Replacing side chains in a minibinder against a trigger factor domain protein

The target is a trigger factor C-terminal domain-containing protein from Candidatus Woykebacteria: MVTGCETLPVSVEELQVELDKIEEEVEERVQIGELVSPSDIREALRKATLALVLRIRGATEDGVLPVEVAEAITTWRKQVDNELTEGASVVRPG

The starting binder has 86 residues: SEEEEEEERELLSSLVLSVIKFYQELMEDEKPTLEKIISMLSPARDNLEEIKENAAKNKRVRKLVERLIKLIEVIMIALEKRIEEQ

The predicted pose of the binder on its target:
């Protein structure tokens, strides 16, 4: 069943549970003044994007994600990854 | 500074909670139309624009938000095109 890809095969219901968990963790951190990390943001964005893809596919007649949407998401992920990599390459590994 | 770190934390928290709120709205309708999805994306983009303005002095958060706004805009255009094709 698991394809090694945690993105598109994941059901909307599973994404809902995962995002509810992230919301709970973020709200708790905000209430106690702890730092919300870029990793928390990336994970929430990744899961929300997957949910959006699943809803779009369900809204099309053929269940196919428009290629322009797929390209936009791919481009966006590369841009975010590049920016985080640039930050990491500036910081010396200890 | 501690004030700058606190402001960044608040901006990042606002961003994450905004994303999650959009997701929750998206999930409430089990079978939205493409038009409905566009109508949910438009206010999400507007909320991100507000976060971007609040992040004027935080380049890191501003970049993240700008890229999200661009993604949303491209997706909205693509969905509008798909509606015209169907």
């Amino acid at each position: 069943m698991v394809t090694g890809c945690e993105t598109l095969p994941v059901s909307v219901e599973e994404l809902q549970v995962e995002l509810d968990k992230i919301e709970e963790e973020v709200e708790e951190r905000v209430q106690i003044g702890e730092l919300v990390s870029p990793s928390d943001i990336r994970e929430a964005l990744r899961k929300a994007t997957l949910a959006l893809v699943l809803r779009i596919r369900g809204a099309t007649e053929d269940g196919v994600l428009p290629v322009e949407v797929a390209e936009a998401i791919t481009t966006w992920r590369k841009q975010v990854d590049n920016e985080l990599t640039e930050g990491a390459s500036v910081v010396r590994p200890g | 500074s501690e004030e700058e770190e606190e402001e960044e934390r608040e901006l990042l928290s606002s961003l994450v909670l905004s994303v999650i709120k959009f997701y929750q709205e998206l999930m409430e309708d089990e079978k939205p139309t493409l038009e409905k999805i566009i109508s949910m994306l438009s206010p999400a983009r507007d909320n991100l624009e507000e976060i971007k303005e609040n992040a004027a002095k935080n380049k890191r958060v501003r970049k993240l938000v700008e890229r999200l706004i661009k993604l949303i805009e491209v997706i909205m255009i693509a969905l509008e095109k798909r509606i015209e094709e169907q």

The site is largely helical. Binder helix 1 lies along target Leu19, Val26, Ile41 and Leu45, helix 2 meets target Ile56 and Ala59, and helix 3 crosses target Ala72 and Trp76. Charged target residues, including Arg55, Asp62 and Glu83, offer polar partners.

Nothing here is measured in a lab: structures and outcomes alike are computed predictions. Each variant makes replacements in the parent sequence, meaning the best binder so far, and is compared with it.

The first variant combines p.Arg9Asn and p.Gln24Lys in helix 1. Binder Arg9 touches target Leu35 and hydrogen-bonds to the Gly33 backbone, while Gln24 hydrogen-bonds to target Glu23. In summary, the prediction is an improvement. Asn9 keeps only the leucine contact and Lys24 hardly reaches the glutamate, so the contacts do not explain the gain. Both replacements enter the parent sequence.

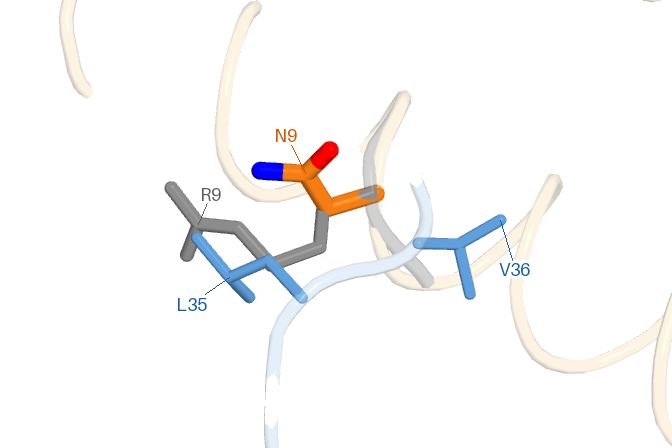
Binder p.Arg9Asn near target Leu35 and Val36, with the old binder overlaid on the new pose, the old side chain gray, the new orange and target residues blue. Throughout, dashed lines are the polar contacts of just the one model drawn; the text counts only contacts that most of the models share.

Next come p.Lys63Met and p.Arg82Tyr in helix 3. Binder Lys63 grazes target Glu83, and Arg82 forms a salt bridge with target Asp62. What the pair does, basically, is leave predicted binding as it was. Met63 remains marginal, while Tyr82 rests against target Thr60 and Pro66, perhaps making up for the lost charge pair with ring packing. Neither is kept.

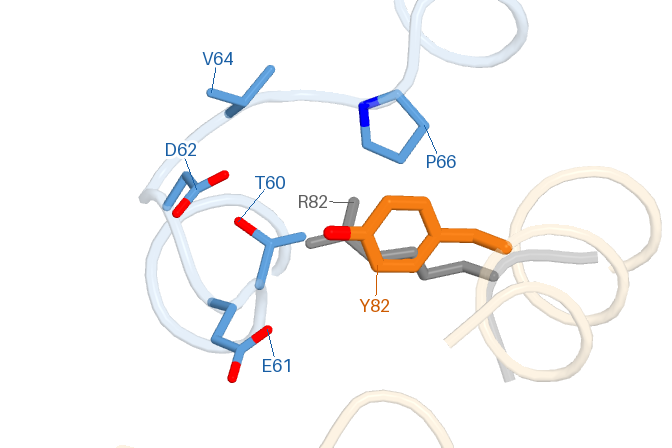
Binder p.Arg82Tyr beside target Thr60, Asp62 and Pro66.

Also in helix 3, p.Leu64Met alters a contact with target Val80, and p.Arg67Leu removes an arginine that touches target Gln79 and pairs with Glu83. The predicted affinity reads flat. Met64 shifts to target Leu84, and Leu67 lies against target Gln79 and Val80. Nonpolar contact may offset the missing salt bridge. The parent sequence stands.

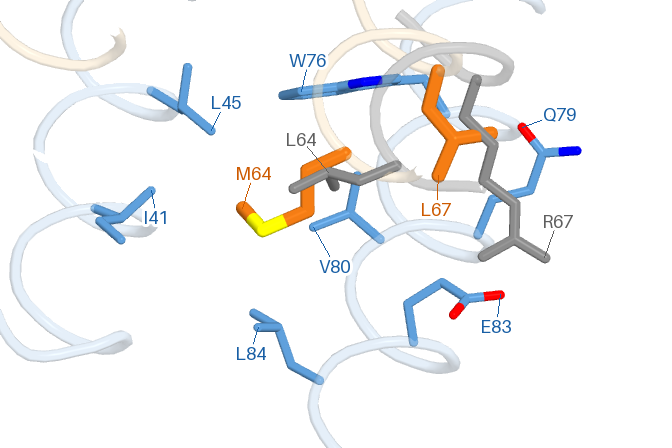
Binder p.Leu64Met and p.Arg67Leu near target Gln79, Val80, Glu83 and Leu84.

Another variant joins p.Asp29Gln, in a loop, with p.Arg60Ser, in helix 3. Binder Asp29 hydrogen-bonds through its backbone to target Arg55, and Arg60 has no stable partner. Following these replacements, the target is expected to be bound about as well as by the parent sequence, which stays. Gln29 preserves the bond, probably because a backbone interaction depends little on the side chain, and Ser60 only brushes target Val90.

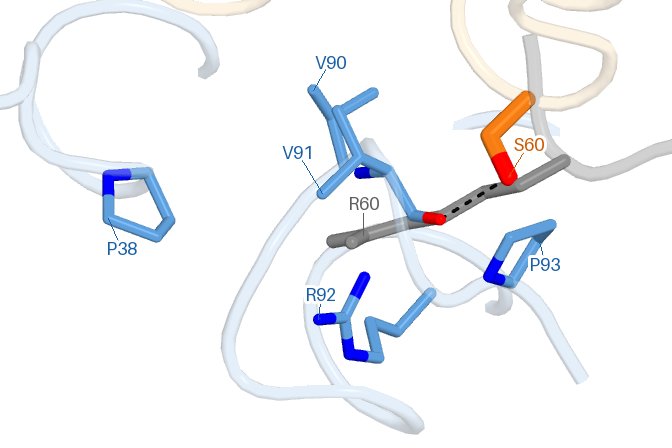
Binder p.Arg60Ser with target Pro38, Val90 and Arg92.

The replacements p.Leu17Glu, p.Leu34Asn and p.Arg82Ala fall one in each helix. Binder Leu17 has no consistent contact, Leu34 touches target Ala59, and Arg82 pairs with target Asp62. Together they render the binder far less potent in the prediction, and are dropped. The binder cannot be placed reliably, so there are no new contacts to read. Losing a nonpolar contact and a nearby salt bridge together may be too costly, though no single replacement can be blamed.

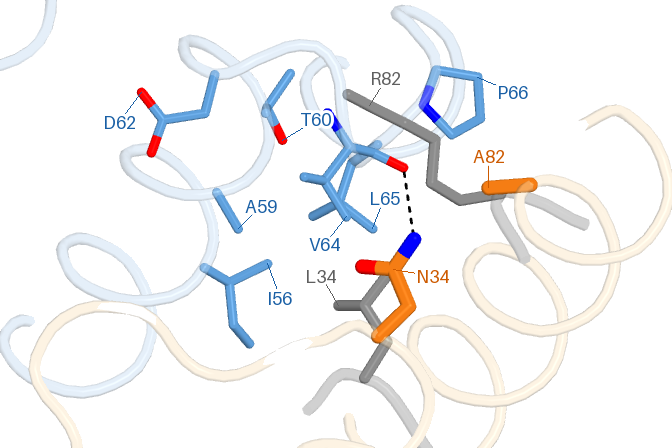
Binder p.Leu34Asn and p.Arg82Ala around target Ala59, Thr60 and Asp62.

Now p.Ile20Asn in helix 1 accompanies p.Leu71Ser in helix 3. Binder Ile20 has no steady partner in this parent sequence, whereas Leu71 sits against target Ala72, Ile73 and Trp76. Bearing both, the binder is predicted to bind with about unchanged strength. Ser71 retains only the tryptophan contact, but Asn20 hydrogen-bonds to target Lys47. That bond and some shifted packing elsewhere may compensate. Neither is carried forward.

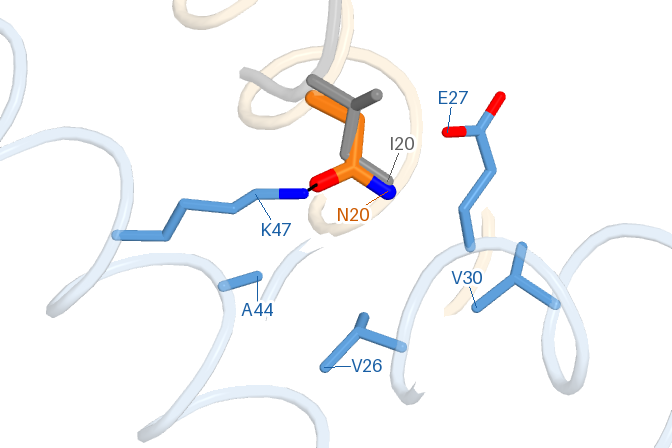
Binder p.Ile20Asn near target Val26, Ala44 and Lys47.

In helix 1, p.Asn9Met changes a residue resting on target Leu35, and p.Ser13Ile one that just reaches target Val36. The computed result amounts to a setback, and the parent sequence stays. Yet Met9 touches target Leu35 and Val36, and Ile13 touches target Val30 and Val36. The added nonpolar contact does not explain the loss, although the larger side chains might fit this target loop less comfortably.

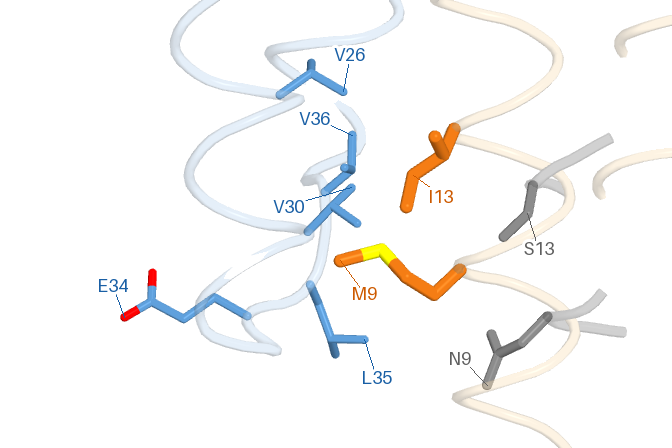
Binder p.Asn9Met and p.Ser13Ile beside target Val30, Leu35 and Val36.

The next pair is p.Tyr23His in helix 1 and p.Leu64Tyr in helix 3. Binder Tyr23 lies against target Leu19, Ala48 and Ala51, and Leu64 against target Val80. Their effect is essentially to leave modelled binding where it was. His23 keeps those partners and adds target Lys47, while Tyr64 spreads across target Ile41, Leu45, Val80 and Leu84. Binder Leu41 loses touch with target Leu52, possibly cancelling any benefit. The pair is set aside.

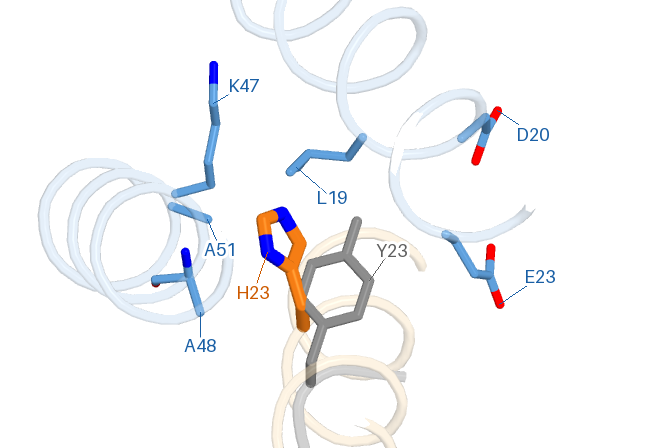
Binder p.Tyr23His among target Leu19, Lys47, Ala48 and Ala51.

With p.Lys24Met in helix 1 comes p.Leu41Lys in helix 2. Binder Lys24 skims target Glu23, and Leu41 presses on target Leu52. Predicted affinity is sharply down, and the variant is discarded. No dependable bound arrangement emerges. A plausible cause is the cost of burying a lysine's charge against a leucine, though the methionine may contribute.

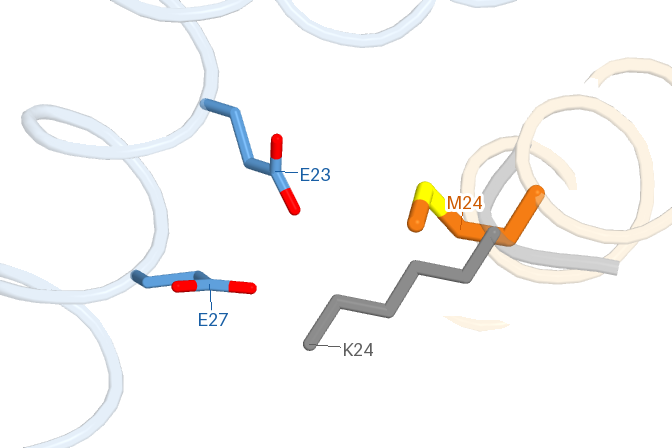
Binder p.Lys24Met, overlaid on the parent sequence's pose, near target Glu23 and Glu27.

Back in helix 1, p.Ser13Val is paired with p.Tyr23Asn. Binder Ser13 grazes target Val36, and Tyr23 covers target Leu19, Ala48 and Ala51. Following these replacements, the target is predicted to be bound far better than by the parent sequence. Val13 nestles among target Val26, Val30 and Val36, Asn23 keeps only target Leu19, and binder Phe22 gains target Leu52. A compact nonpolar group plausibly suits the valine cluster, and a smaller residue 23 may let the helix settle, but their shares cannot be separated. Both join the parent sequence.

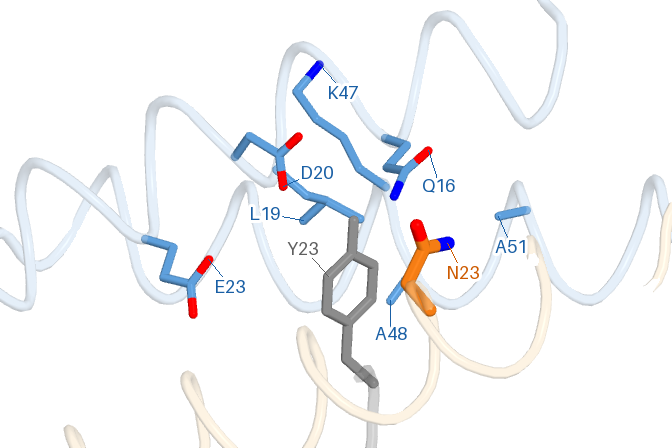
Binder p.Tyr23Asn with target Leu19, Ala48 and Ala51.

In helix 2, p.Leu34Tyr changes a residue touching target Ala59 and Thr60, while in helix 3, p.Lys63Arg changes one now paired with target Glu83. They render the binder neither more nor less potent in the prediction, and are not kept. Tyr34 holds both contacts and adds target Ile56, and Arg63 maintains the salt bridge. Each seems to do its predecessor's job.

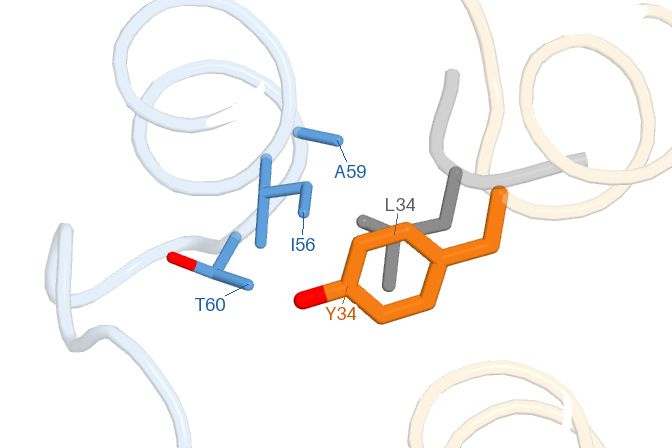
Binder p.Leu34Tyr beside target Ile56, Ala59 and Thr60.

A further variant carries p.Asn9Arg with p.Arg67Asn and p.Ile75Val in helix 3. Binder Asn9 now hydrogen-bonds to the target's Val36 backbone as well as touching Leu35. Binder Arg67 bonds to target Gln79 and Glu83, and Ile75 touches target Val69. Bearing these replacements, the binder is expected to bind much less strongly, so the parent sequence stays. Arg9 keeps target Leu35, Asn67 meets target Trp76 and Gln79, and Val75 keeps target Val69. The hydrogen bonds and salt bridge at positions 9 and 67 are gone, which may account for the drop.

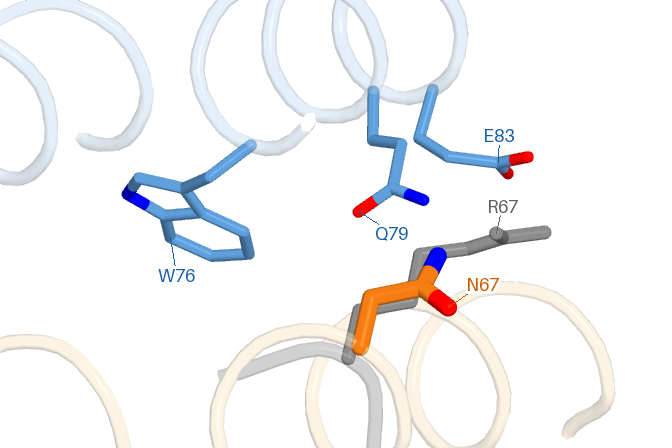
Binder p.Arg67Asn near target Trp76, Gln79 and Glu83.

Then p.Asn9Phe is combined with the loop replacement p.Lys31Gln. Binder Asn9 engages target Leu35 and the Val36 backbone, while Lys31 scarcely meets target Gly58. The predicted verdict is a large setback, and neither is retained. Phe9 touches target Leu35, Val36 and Val90, and Gln31 has no lasting contact. Phenylalanine's side chain cannot supply the hydrogen bond, and extra packing appears to be a poor substitute.

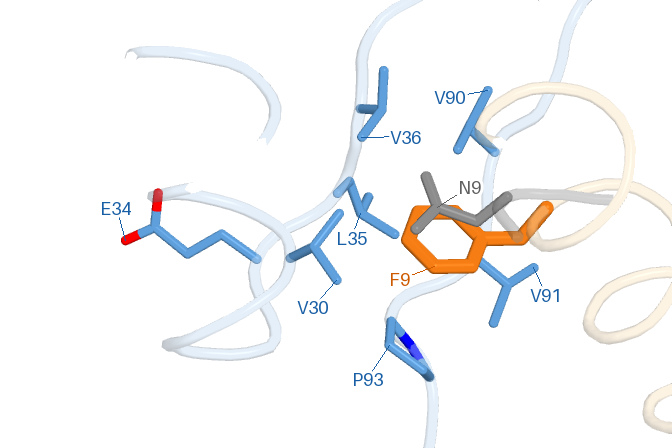
Binder p.Asn9Phe among target Leu35, Val36 and Val90.

The next variant brings together p.Asn9Val, p.Val16Phe and p.Arg82Gln. Binder Asn9 holds the same target loop, Val16 in helix 1 rests on target Ile41, and Arg82 touches target Thr60 and pairs with Asp62. What the trio does is greatly reduce predicted binding, and it is dropped. No trustworthy placement is found. Lost polar bonds and crowding by the new ring are both possible causes.

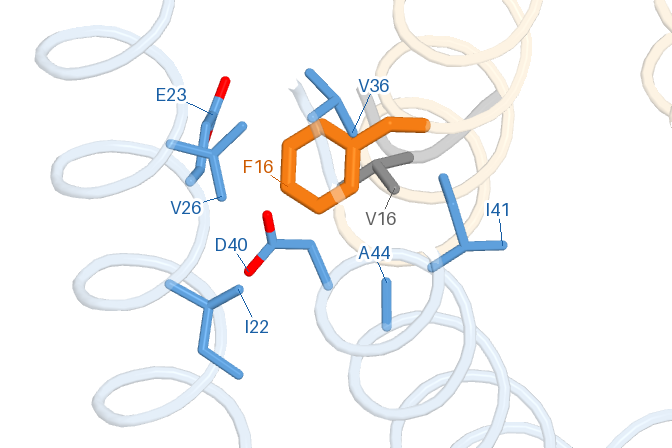
Binder p.Val16Phe with target Val26, Ile41 and Ala44.

Three side chains shrink with p.Met27Ala in helix 1 and p.Ile75Val and p.Ala78Gly in helix 3. Binder Met27 touches target Val12, Glu13 and Gln16, Ile75 touches target Val69, and Ala78 brushes target Glu68 and Val69. Predicted affinity is up, and all three enter the parent sequence. The new residues make only glancing contacts, but binder Leu64 and Arg67 gain target Trp76, and binder Leu79 gains target Pro66. Less bulk may let helix 3 seat better. Since p.Ile75Val also appears in a much poorer variant, it earns no credit alone.

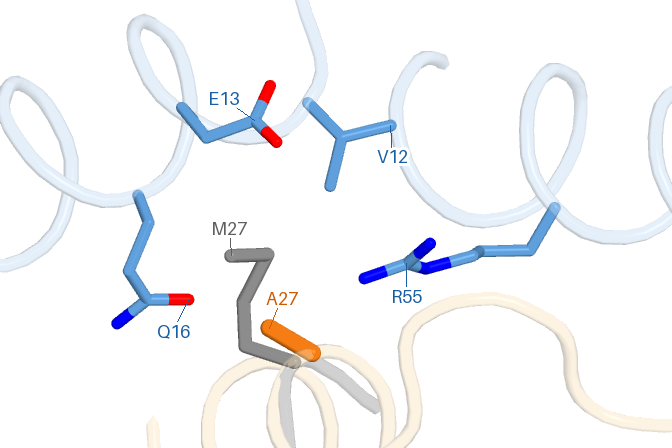
Binder p.Met27Ala near target Val12, Glu13, Gln16 and Arg55.

The replacements p.Leu17Phe, p.Ile37Val and p.Leu71Lys span the three helices. Binder Leu17 skims target Glu23 and Glu27, Ile37 lies on target Arg55 and Ile56, and Leu71 on target Ala72, Ile73 and Trp76. Following these changes, the target is expected to be bound far worse than by the parent sequence, which stands. Phe17 gains packing, including on target Val26, but Val37 nearly loses contact and Lys71 trades target Ile73 for Thr75. Serine at 71 is tolerated in an earlier variant, so the added charge or the loosened helix 2 seems a likelier cause than simply losing leucine.

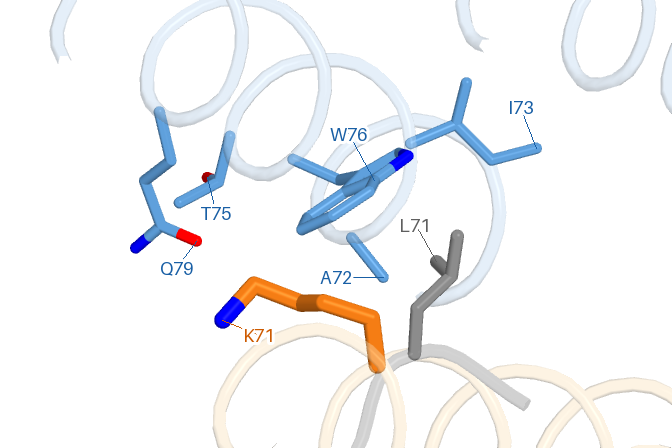
Binder p.Leu71Lys beside target Ala72, Ile73, Thr75 and Trp76.

The best design overall carries p.Arg9Asn, p.Ser13Val, p.Tyr23Asn, p.Gln24Lys, p.Met27Ala, p.Ile75Val and p.Ala78Gly, and is predicted to bind far better than the start: SEEEEEEENELLVSLVLSVIKFNKELAEDEKPTLEKIISMLSPARDNLEEIKENAAKNKRVRKLVERLIKLIEVVMIGLEKRIEEQ

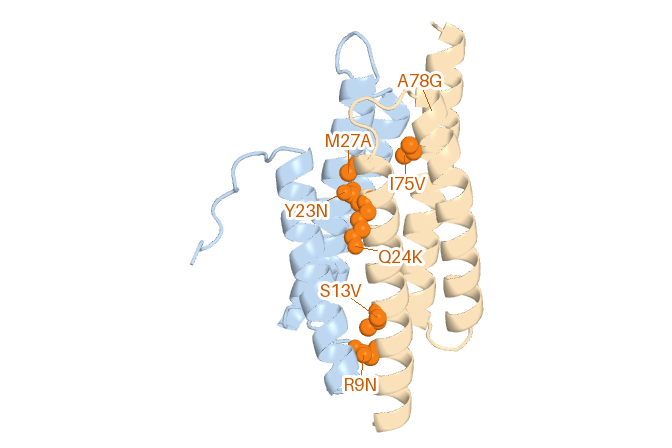
The final complex, with the target pale blue, the binder pale orange and side chains that differ from the start as orange spheres.

Against this target, the predictions favor a nonpolar binder face built largely from aliphatic side chains. In helix 1, Val13 meets the target's valine cluster, while binder Leu12, Val16 and Val19 cover target Ile41 and Leu45. Binder Phe22, Leu26, Leu34, Ile37 and Leu41 cover the target stretch from Leu52 to Thr60, and binder Leu64, Leu68 and Leu71 gather around target Trp76.

Around that face, they favor specific polar partners: binder Asn9 for the target's Val36 backbone, a binder loop backbone for target Arg55, and binder Lys24, Arg67 and Arg82 for target Glu23, Glu83 and Asp62, respectively. Leucine at 67 and tyrosine at 82 are tolerated, apparently because they supply packing instead. Smaller residues at binder positions 23, 27, 75 and 78 accompany the gains.

The predictions argue against replacing binder Asn9, putting lysine at 41 or 71, placing a large ring at 16, or stripping the contacts at 34 and 82 together. Every variant changes several residues, so each of these remains an inference. Added bulk and extra contacts often bring no predicted benefit, and the favored designs pair compact nonpolar side chains with well-placed polar ones.